The target was the NAD-binding component of a bacterial K+ transport (Trk) system.

Target sequence: MFEKAKDVLVIGLGIFGYELAVKLAKEGLNVLAVDKNTKIINQIKDEVTDALVADAANEDALKELSVDKFDKIILGLSSNFESLILCITYLRKLGAKNIIAKASTNIQKEILLKIGADEVILPEKEIATKLAEKIARPNILDFFELGDETAVATIKVPEKFYNKSLAEIDLRRKHNITAIILIRDGRAKLIKDASLKLEKGDELVVAGEEDSIKKVFSK

Starting minibinder sequence: PSEEEIRLMEDLAWFRNLLRLLQRRLDYLENSGYPEAYAYYMRFIRLMIAWSKDIISDLEAALARVRQ

Structure prediction before any mutation:
Amino acid sequence: MFEKAKDVLVIGLGIFGYELAVKLAKEGLNVLAVDKNTKIINQIKDEVTDALVADAANEDALKELSVDKFDKIILGLSSNFESLILCITYLRKLGAKNIIAKASTNIQKEILLKIGADEVILPEKEIATKLAEKIARPNILDFFELGDETAVATIKVPEKFYNKSLAEIDLRRKHNITAIILIRDGRAKLIKDASLKLEKGDELVVAGEEDSIKKVFSK
Amino acid sequence: PSEEEIRLMEDLAWFRNLLRLLQRRLDYLENSGYPEAYAYYMRFIRLMIAWSKDIISDLEAALARVRQ
Repeated sequence: MFEKAKDVLVIGLGIFGYELAVKLAKEGLNVLAVDKNTKIINQIKDEVTDALVADAANEDALKELSVDKFDKIILGLSSNFESLILCITYLRKLGAKNIIAKASTNIQKEILLKIGADEVILPEKEIATKLAEKIARPNILDFFELGDETAVATIKVPEKFYNKSLAEIDLRRKHNITAIILIRDGRAKLIKDASLKLEKGDELVVAGEEDSIKKVFSK
Repeated sequence: PSEEEIRLMEDLAWFRNLLRLLQRRLDYLENSGYPEAYAYYMRFIRLMIAWSKDIISDLEAALARVRQ
């Protein structure tokens, strides 16, 4: 069984670190929030377990935090990569258990992992990727990979298929995609009759090759 | 073999492969460290497994009839 983290240190309270610290505290975790900016600490101190002004690039400051006692340490330092490297290096030296760092590029991620971060996230890249997919393929509502380039997806029926039956569209023969469930008026029904015509607002659950689903159901 | 027989055989192979992938994915999720997080998804996969088995049975019957 996976143990739940209870004591968390968040270092660097830009937008990401601040929101993360507050949300972790709302989930009932013990959160120590650290930043060198006194104004940010005064703002967050009533929303987390404890808040402290410290410079995370200073080894002596980190020694005073007993960093080895925290289940997770999250580094939201985004504006100074040198400080982030120094902080990770000192945290490793001081026996930190688990270090999660934020990076801006894949190259930064590779470097941070090599110097001792246990996990590195790229939140701007991950959000941009998800937004680009939503913009590029608005008719694909859910997409679940099954392996071997096969997926199951929930799609919004595109306008090109309005007033056509599944028999007329012939997804199976033309695209190797099988429609399984029709969702209409909030009700899901197994598809037993391919002659039923599709309507605006219909959703289909389909299975097939990943690339075929993305190609057929994109605008 | 006739065009109908070939189509039935191709469909049967496709659904048998889909069933295999669904079963493999369900097994992966059931053995994950946090299966409760996937409870909705696992119910959905089980429904698709049941539906796929029904289609395979119908295809097998249709193929047997064509081969008589």

All structures and binding effects described here were predicted by computation, not measured in a laboratory.

## Variant 1: Leu22Phe and Arg25Phe

The Leu22Phe and Arg25Phe variant was predicted to bind the target less tightly than the starting design, which remained the parent sequence. Both original residues lay in the binder's first helix and rested against target Leu146. The variant could not be placed reliably on the target, so its contacts were unknown, and the loss could not be assigned to either substitution.

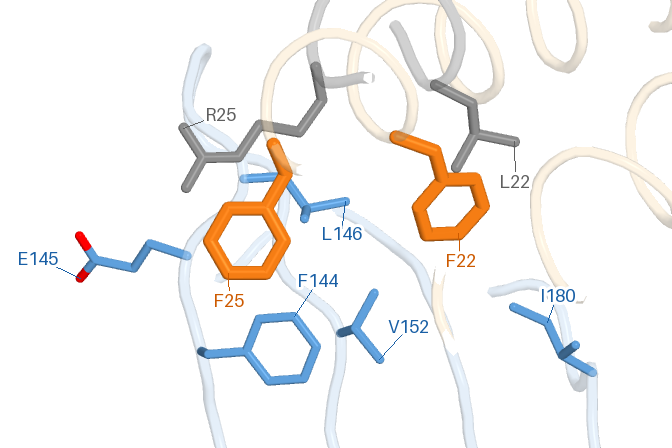
Leu22Phe and Arg25Phe, with old side chains in gray, new ones in orange and target residues, including Phe144, Leu146 and Val152, in blue. Throughout, dashed lines are the polar contacts of just the one model drawn; the text goes by what most predictions agree on, which may be fewer bonds.

## Variant 2: Arg25Val

With Arg25Val, the binder's modelled hold on the target loosened, and the substitution was dropped. No dependable bound structure emerged. A short, branched valine may have failed to reach target Leu146 as arginine had, or may have suited the first helix less well.

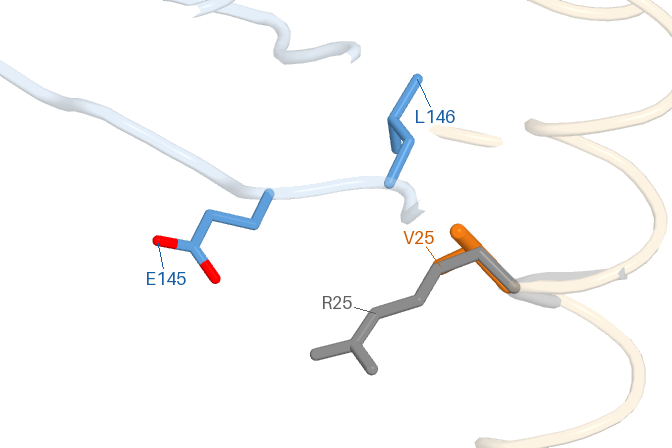
Arg25Val near target Glu145 and Leu146, with the variant superimposed on the parent's pose.

## Variant 3: Leu47Tyr

All told, the Leu47Tyr variant was computed to bind about as strongly as the parent sequence and was not retained. Leu47, in the binder's second helix, had no persistent target contact, whereas tyrosine reached target Ile181. Binder Asn31 and Met48 also gained contacts with target Phe2 and Ile180, respectively, but the added packing brought no evident benefit.

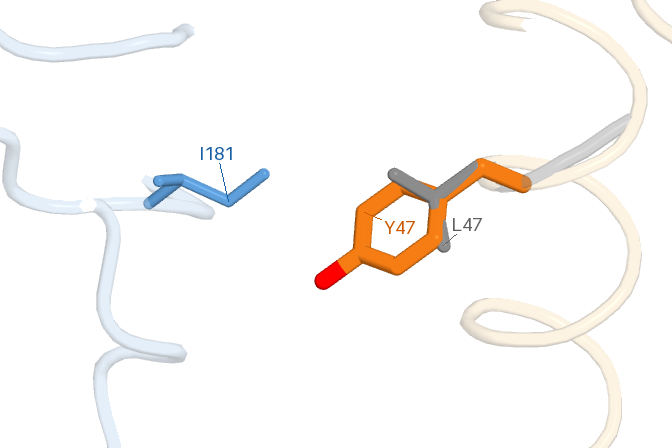
Leu47Tyr beside target Ile181, with the earlier binder superimposed on the new pose.

## Variant 4: Asp54Glu

With Asp54Glu in place, predicted binding rose, and this variant became the parent sequence. Aspartate at this second-helix position had not engaged the target consistently. Glutamate lay against target Leu190 and formed a salt bridge with target Lys192, suggesting that its extra methylene group supplied useful reach. Elsewhere, binder Tyr40 gained a hydrogen bond to target Asp142.

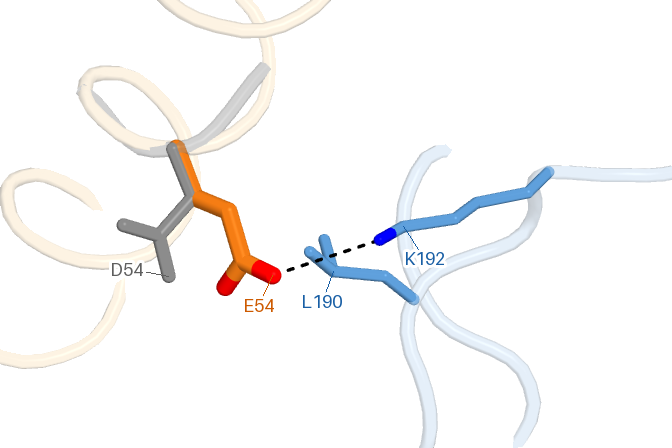
Asp54Glu with target Leu190 and Lys192, the earlier binder overlaid on the new pose.

## Variant 5: Tyr41Glu

With Tyr41Glu, the binder was expected to bind much more tightly, and the substitution joined Asp54Glu in the parent sequence. In the second helix, tyrosine had contacted target Phe144 and hydrogen-bonded to the backbone of target Glu145. Glutamate kept the Phe144 contact but lost the hydrogen bond, and binder Arg25 lost its own bond to the same backbone. These changes did not explain the large gain.

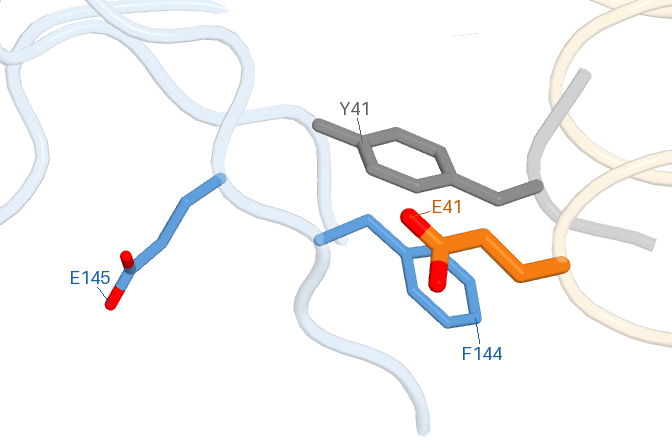
Tyr41Glu beside target Phe144 and Glu145.

## Variant 6: Leu47Val

The computed binding verdict for Leu47Val was roughly steady, and the parent sequence was kept. Neither side chain made lasting contact with the target, consistent with a tolerant position. Binder Met48 gained packing against target Ile180, again without apparent advantage.

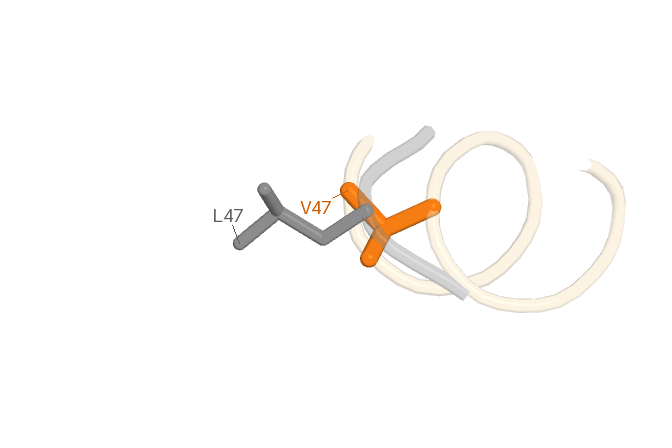
Leu47Val, with no target residue near enough to be drawn.

## Variant 7: Phe44Arg

Taken alone, Phe44Arg was predicted to bind far less tightly than the parent sequence and was discarded. From the second helix, phenylalanine had covered target Asp142, Phe144 and Val152. Arginine retained the Phe144 contact, formed a salt bridge with Asp142 and hydrogen-bonded to target Thr154, but no longer met Val152. The new polar interactions probably could not repay the cost of replacing an aromatic ring with a charge on this partly hydrophobic strand surface.

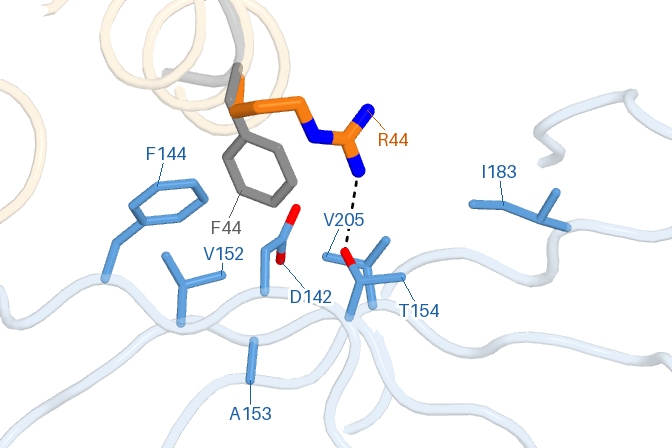
Phe44Arg among target residues including Asp142, Phe144, Val152 and Thr154.

## Variant 8: Phe15Leu

With Phe15Leu, the binder's predicted grip loosened sharply, so phenylalanine was retained. Its ring had extended from the first helix to target Ile180, whereas leucine found no stable partner and was presumably too short despite being hydrophobic. Binder Trp51 and Ile55 gained contacts with target Val205 and Ile180, respectively, while binder Arg7 came near target Arg173, a potentially repulsive pairing.

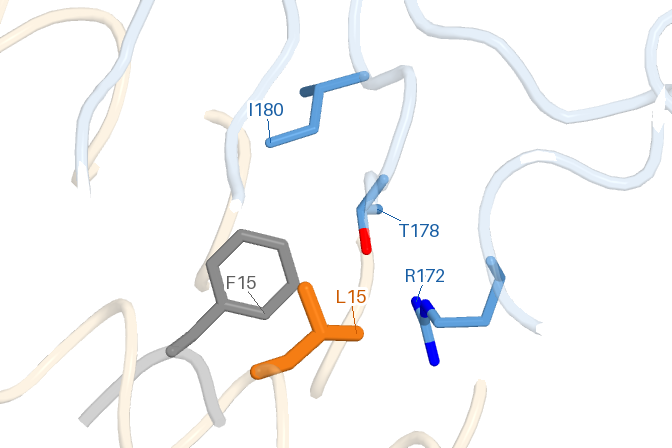
Phe15Leu with target Arg172, Thr178 and Ile180.

## Variant 9: Ile45Thr

Overall, the Ile45Thr variant bound more weakly in the model and was set aside. Isoleucine in the second helix had only grazed target Leu146 and Val152, and threonine lost even those contacts. A smaller, more polar residue may have weakened the hydrophobic margin of the interface or the binder's own packing.

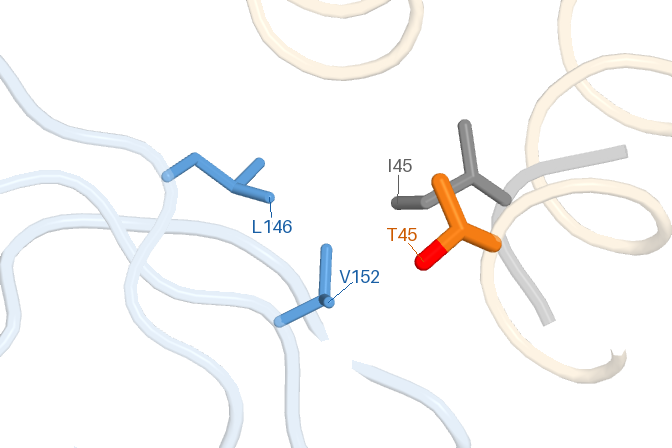
Ile45Thr near target Leu146 and Val152.

## Variant 10: Leu21Gly

With Leu21Gly in place, computed binding fell steeply, and the parent sequence stood. This first-helix leucine had nestled against target Leu146, Asp148 and Thr150, while glycine only brushed Leu146. Binder Arg20 also lost its salt bridge to target Asp148, and binder Arg24 its hydrogen bond to the Leu146 backbone. Leucine therefore appeared to anchor the surrounding polar contacts, although glycine may also have destabilized the helix.

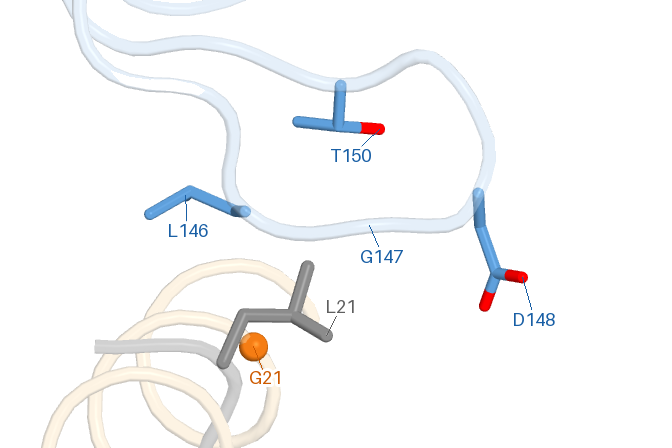
Leu21Gly with target Leu146, Gly147, Asp148 and Thr150.

## Variant 11: Tyr40Asn

With Tyr40Asn, the binder was expected to bind less tightly, and the substitution was not adopted. The second-helix tyrosine had hydrogen-bonded to target Asp142 and lain against both that residue and target Phe144. Asparagine maintained neither contact. Although it can form hydrogen bonds, it probably lacked the reach and flat surface of the ring.

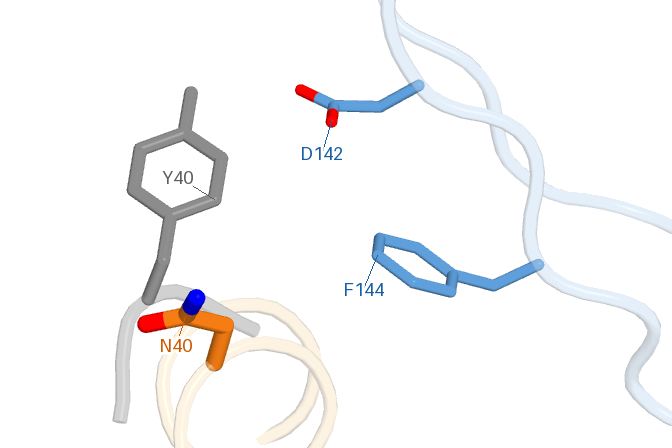
Tyr40Asn beside target Asp142 and Phe144.

## Variant 12: Met48Val

For Met48Val, the predicted verdict was little change in binding, and methionine was kept. From the second helix it had contacted target Val152 and Val205, whereas valine reached only Val152. A smaller hydrophobic side chain thus seemed sufficient against this nonpolar patch.

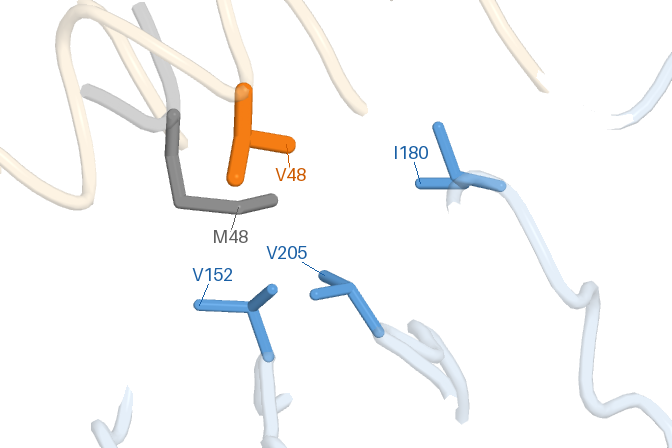
Met48Val with target Val152, Ile180 and Val205.

## Variant 13: Glu54Ile

On its own, Glu54Ile was predicted to bind about as tightly as the parent sequence, which was retained. In this comparison, glutamate leaned on target Leu190 without the earlier salt bridge, and isoleucine touched Leu190 only lightly. The backbone of binder Gly33 gained a hydrogen bond to target Glu119, and binder Met48 met target Ile180. These additions may have offset a small loss, but a negative charge at position 54 did not appear essential.

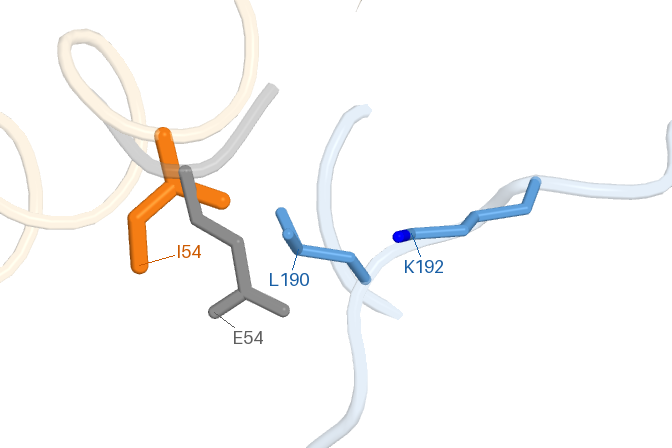
Glu54Ile near target Leu190 and Lys192.

## Variant 14: Glu36His and Trp51Met

With Glu36His and Trp51Met, both in the second helix, the modelled hold on the target was essentially unchanged, and neither was carried forward. Glutamate had sat near the like-charged target Glu27, whereas histidine skimmed target Lys23 and Glu27. Tryptophan had contacted target Ile181 and Leu190, of which methionine kept only Leu190. Binder Met48 shifted from target Val152 to Ile180. The two substitutions could have been individually neutral or could have cancelled each other.

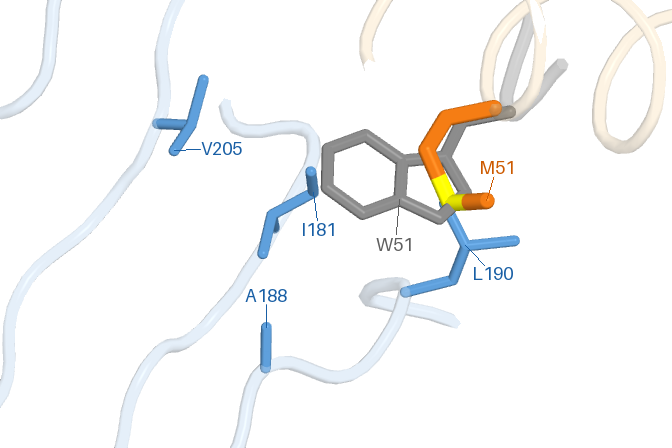
Trp51Met with target Ile181, Ala188, Leu190 and Val205.

## Variant 15: Leu47Val and Trp51Ala

All told, the Leu47Val and Trp51Ala variant was computed to bind more strongly, and both substitutions entered the parent sequence. Valine lightly touched target Ile181, where leucine had made no regular contact. Alanine replaced tryptophan's packing against target Ile181 and Leu190 with glancing contacts to those residues and Ile180. Binder Met48 again moved from target Val152 to Ile180.

Because Leu47Val alone had been neutral in the same parent, the gain probably required Trp51Ala, either by itself or together with valine. Removing more bulk than methionine did may have let the helix settle better against the target strands, though the contacts did not establish this.

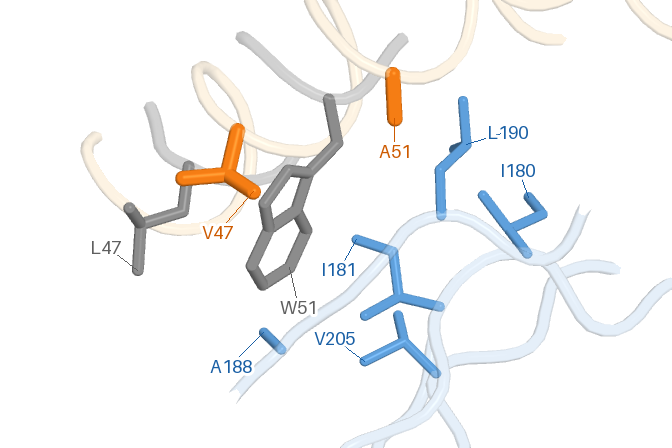
Trp51Ala and Leu47Val among target residues including Ile180, Ile181 and Leu190.

## Variant 16: Ser32Arg and Tyr40His

With Ser32Arg and Tyr40His in place, predicted binding stayed about level, and neither was kept. In the binder's loop, arginine turned serine's faint contact with target Glu119 into a salt bridge. Histidine preserved tyrosine's hydrogen bond to target Asp142 but lost its packing against Asp142 and Phe144. A gain may have balanced a loss, but the substitutions were not examined separately.

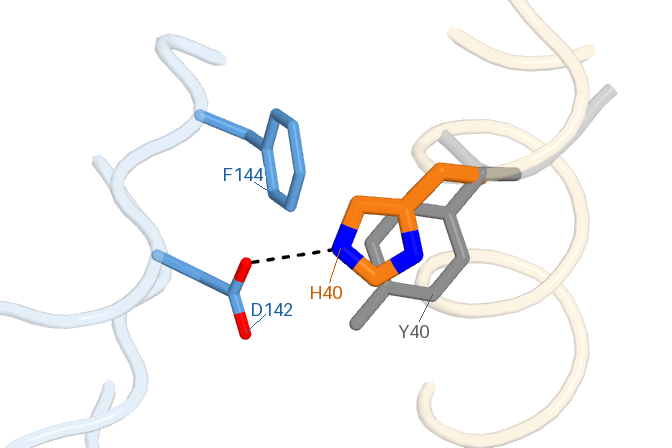
Tyr40His beside target Asp142 and Phe144.

## Variant 17: Tyr34Asp

With Tyr34Asp, the binder was expected to bind about as tightly as before, and the parent sequence was left unchanged. The loop tyrosine had rested on target Ile100 and Glu119, while aspartate made no sustained contact. This packing therefore appeared to contribute little.

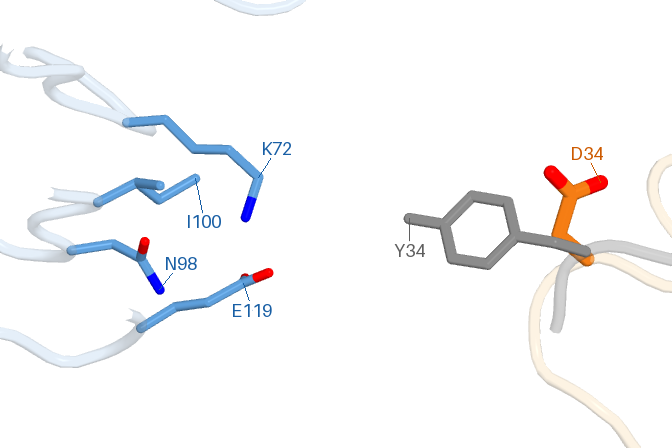
Tyr34Asp with target Lys72, Asn98, Ile100 and Glu119.

## Variant 18: Arg24Thr

The modelled binding verdict for Arg24Thr was broadly steady, and arginine was retained. From the first helix, it had formed a hydrogen bond to the backbone of target Leu146 and a salt bridge with target Asp148. Threonine made neither. Competition from water may have left these polar interactions with little net value.

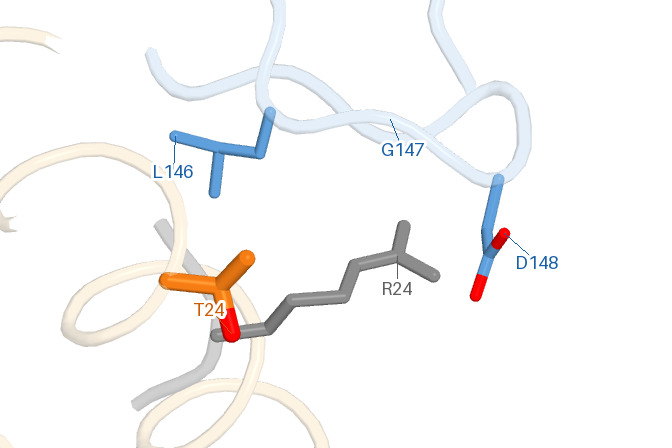
Arg24Thr near target Leu146, Gly147 and Asp148.

## Resulting design

The best design overall was variant 15, which carried Tyr41Glu, Leu47Val, Trp51Ala and Asp54Glu. It was predicted to bind far more strongly than the starting design, and its interface was modelled with confidence.

Final sequence: PSEEEIRLMEDLAWFRNLLRLLQRRLDYLENSGYPEAYAYEMRFIRVMIAASKEIISDLEAALARVRQ

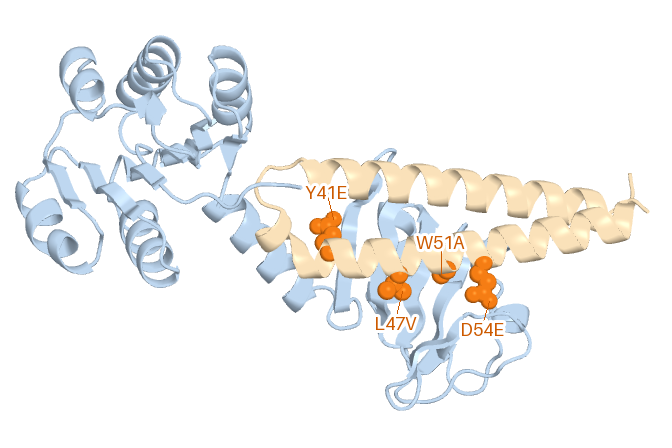
The whole final complex, with the target in pale blue, the binder in pale orange and the side chains that differ from the start as orange spheres.

## Interface preferences

The predictions favored large hydrophobic side chains facing the target's strands. Binder Phe15 lay against target Thr178 and Ile180, binder Leu21 against Leu146, Asp148 and Thr150, and binder Phe44 against Asp142, Phe144, Val152 and Val205. The substitution tried at each caused a large predicted loss. Binder Arg25, Tyr40 and Ile45 were also preferred to smaller replacements. Binder Asp11, Trp14, Leu18 and Asp58 contacted the target too, but were never varied.

Along the binder's second helix, the predictions strongly favored glutamate over tyrosine at position 41. They preferred glutamate to aspartate at 54, where isoleucine served about as well as glutamate, and favored a small alanine at 51 alongside valine at 47. Positions 24, 34, 47 and 48 tolerated the single substitutions tried.

The changes to avoid, by these predictions, were shrinking binder Phe15 or Leu21, shortening Arg25 to valine, placing small polar residues at 40 or 45, and trading the Phe44 ring for a charge. Preserving hydrophobic packing on the target's strands was favored more consistently than adding salt bridges or hydrogen bonds.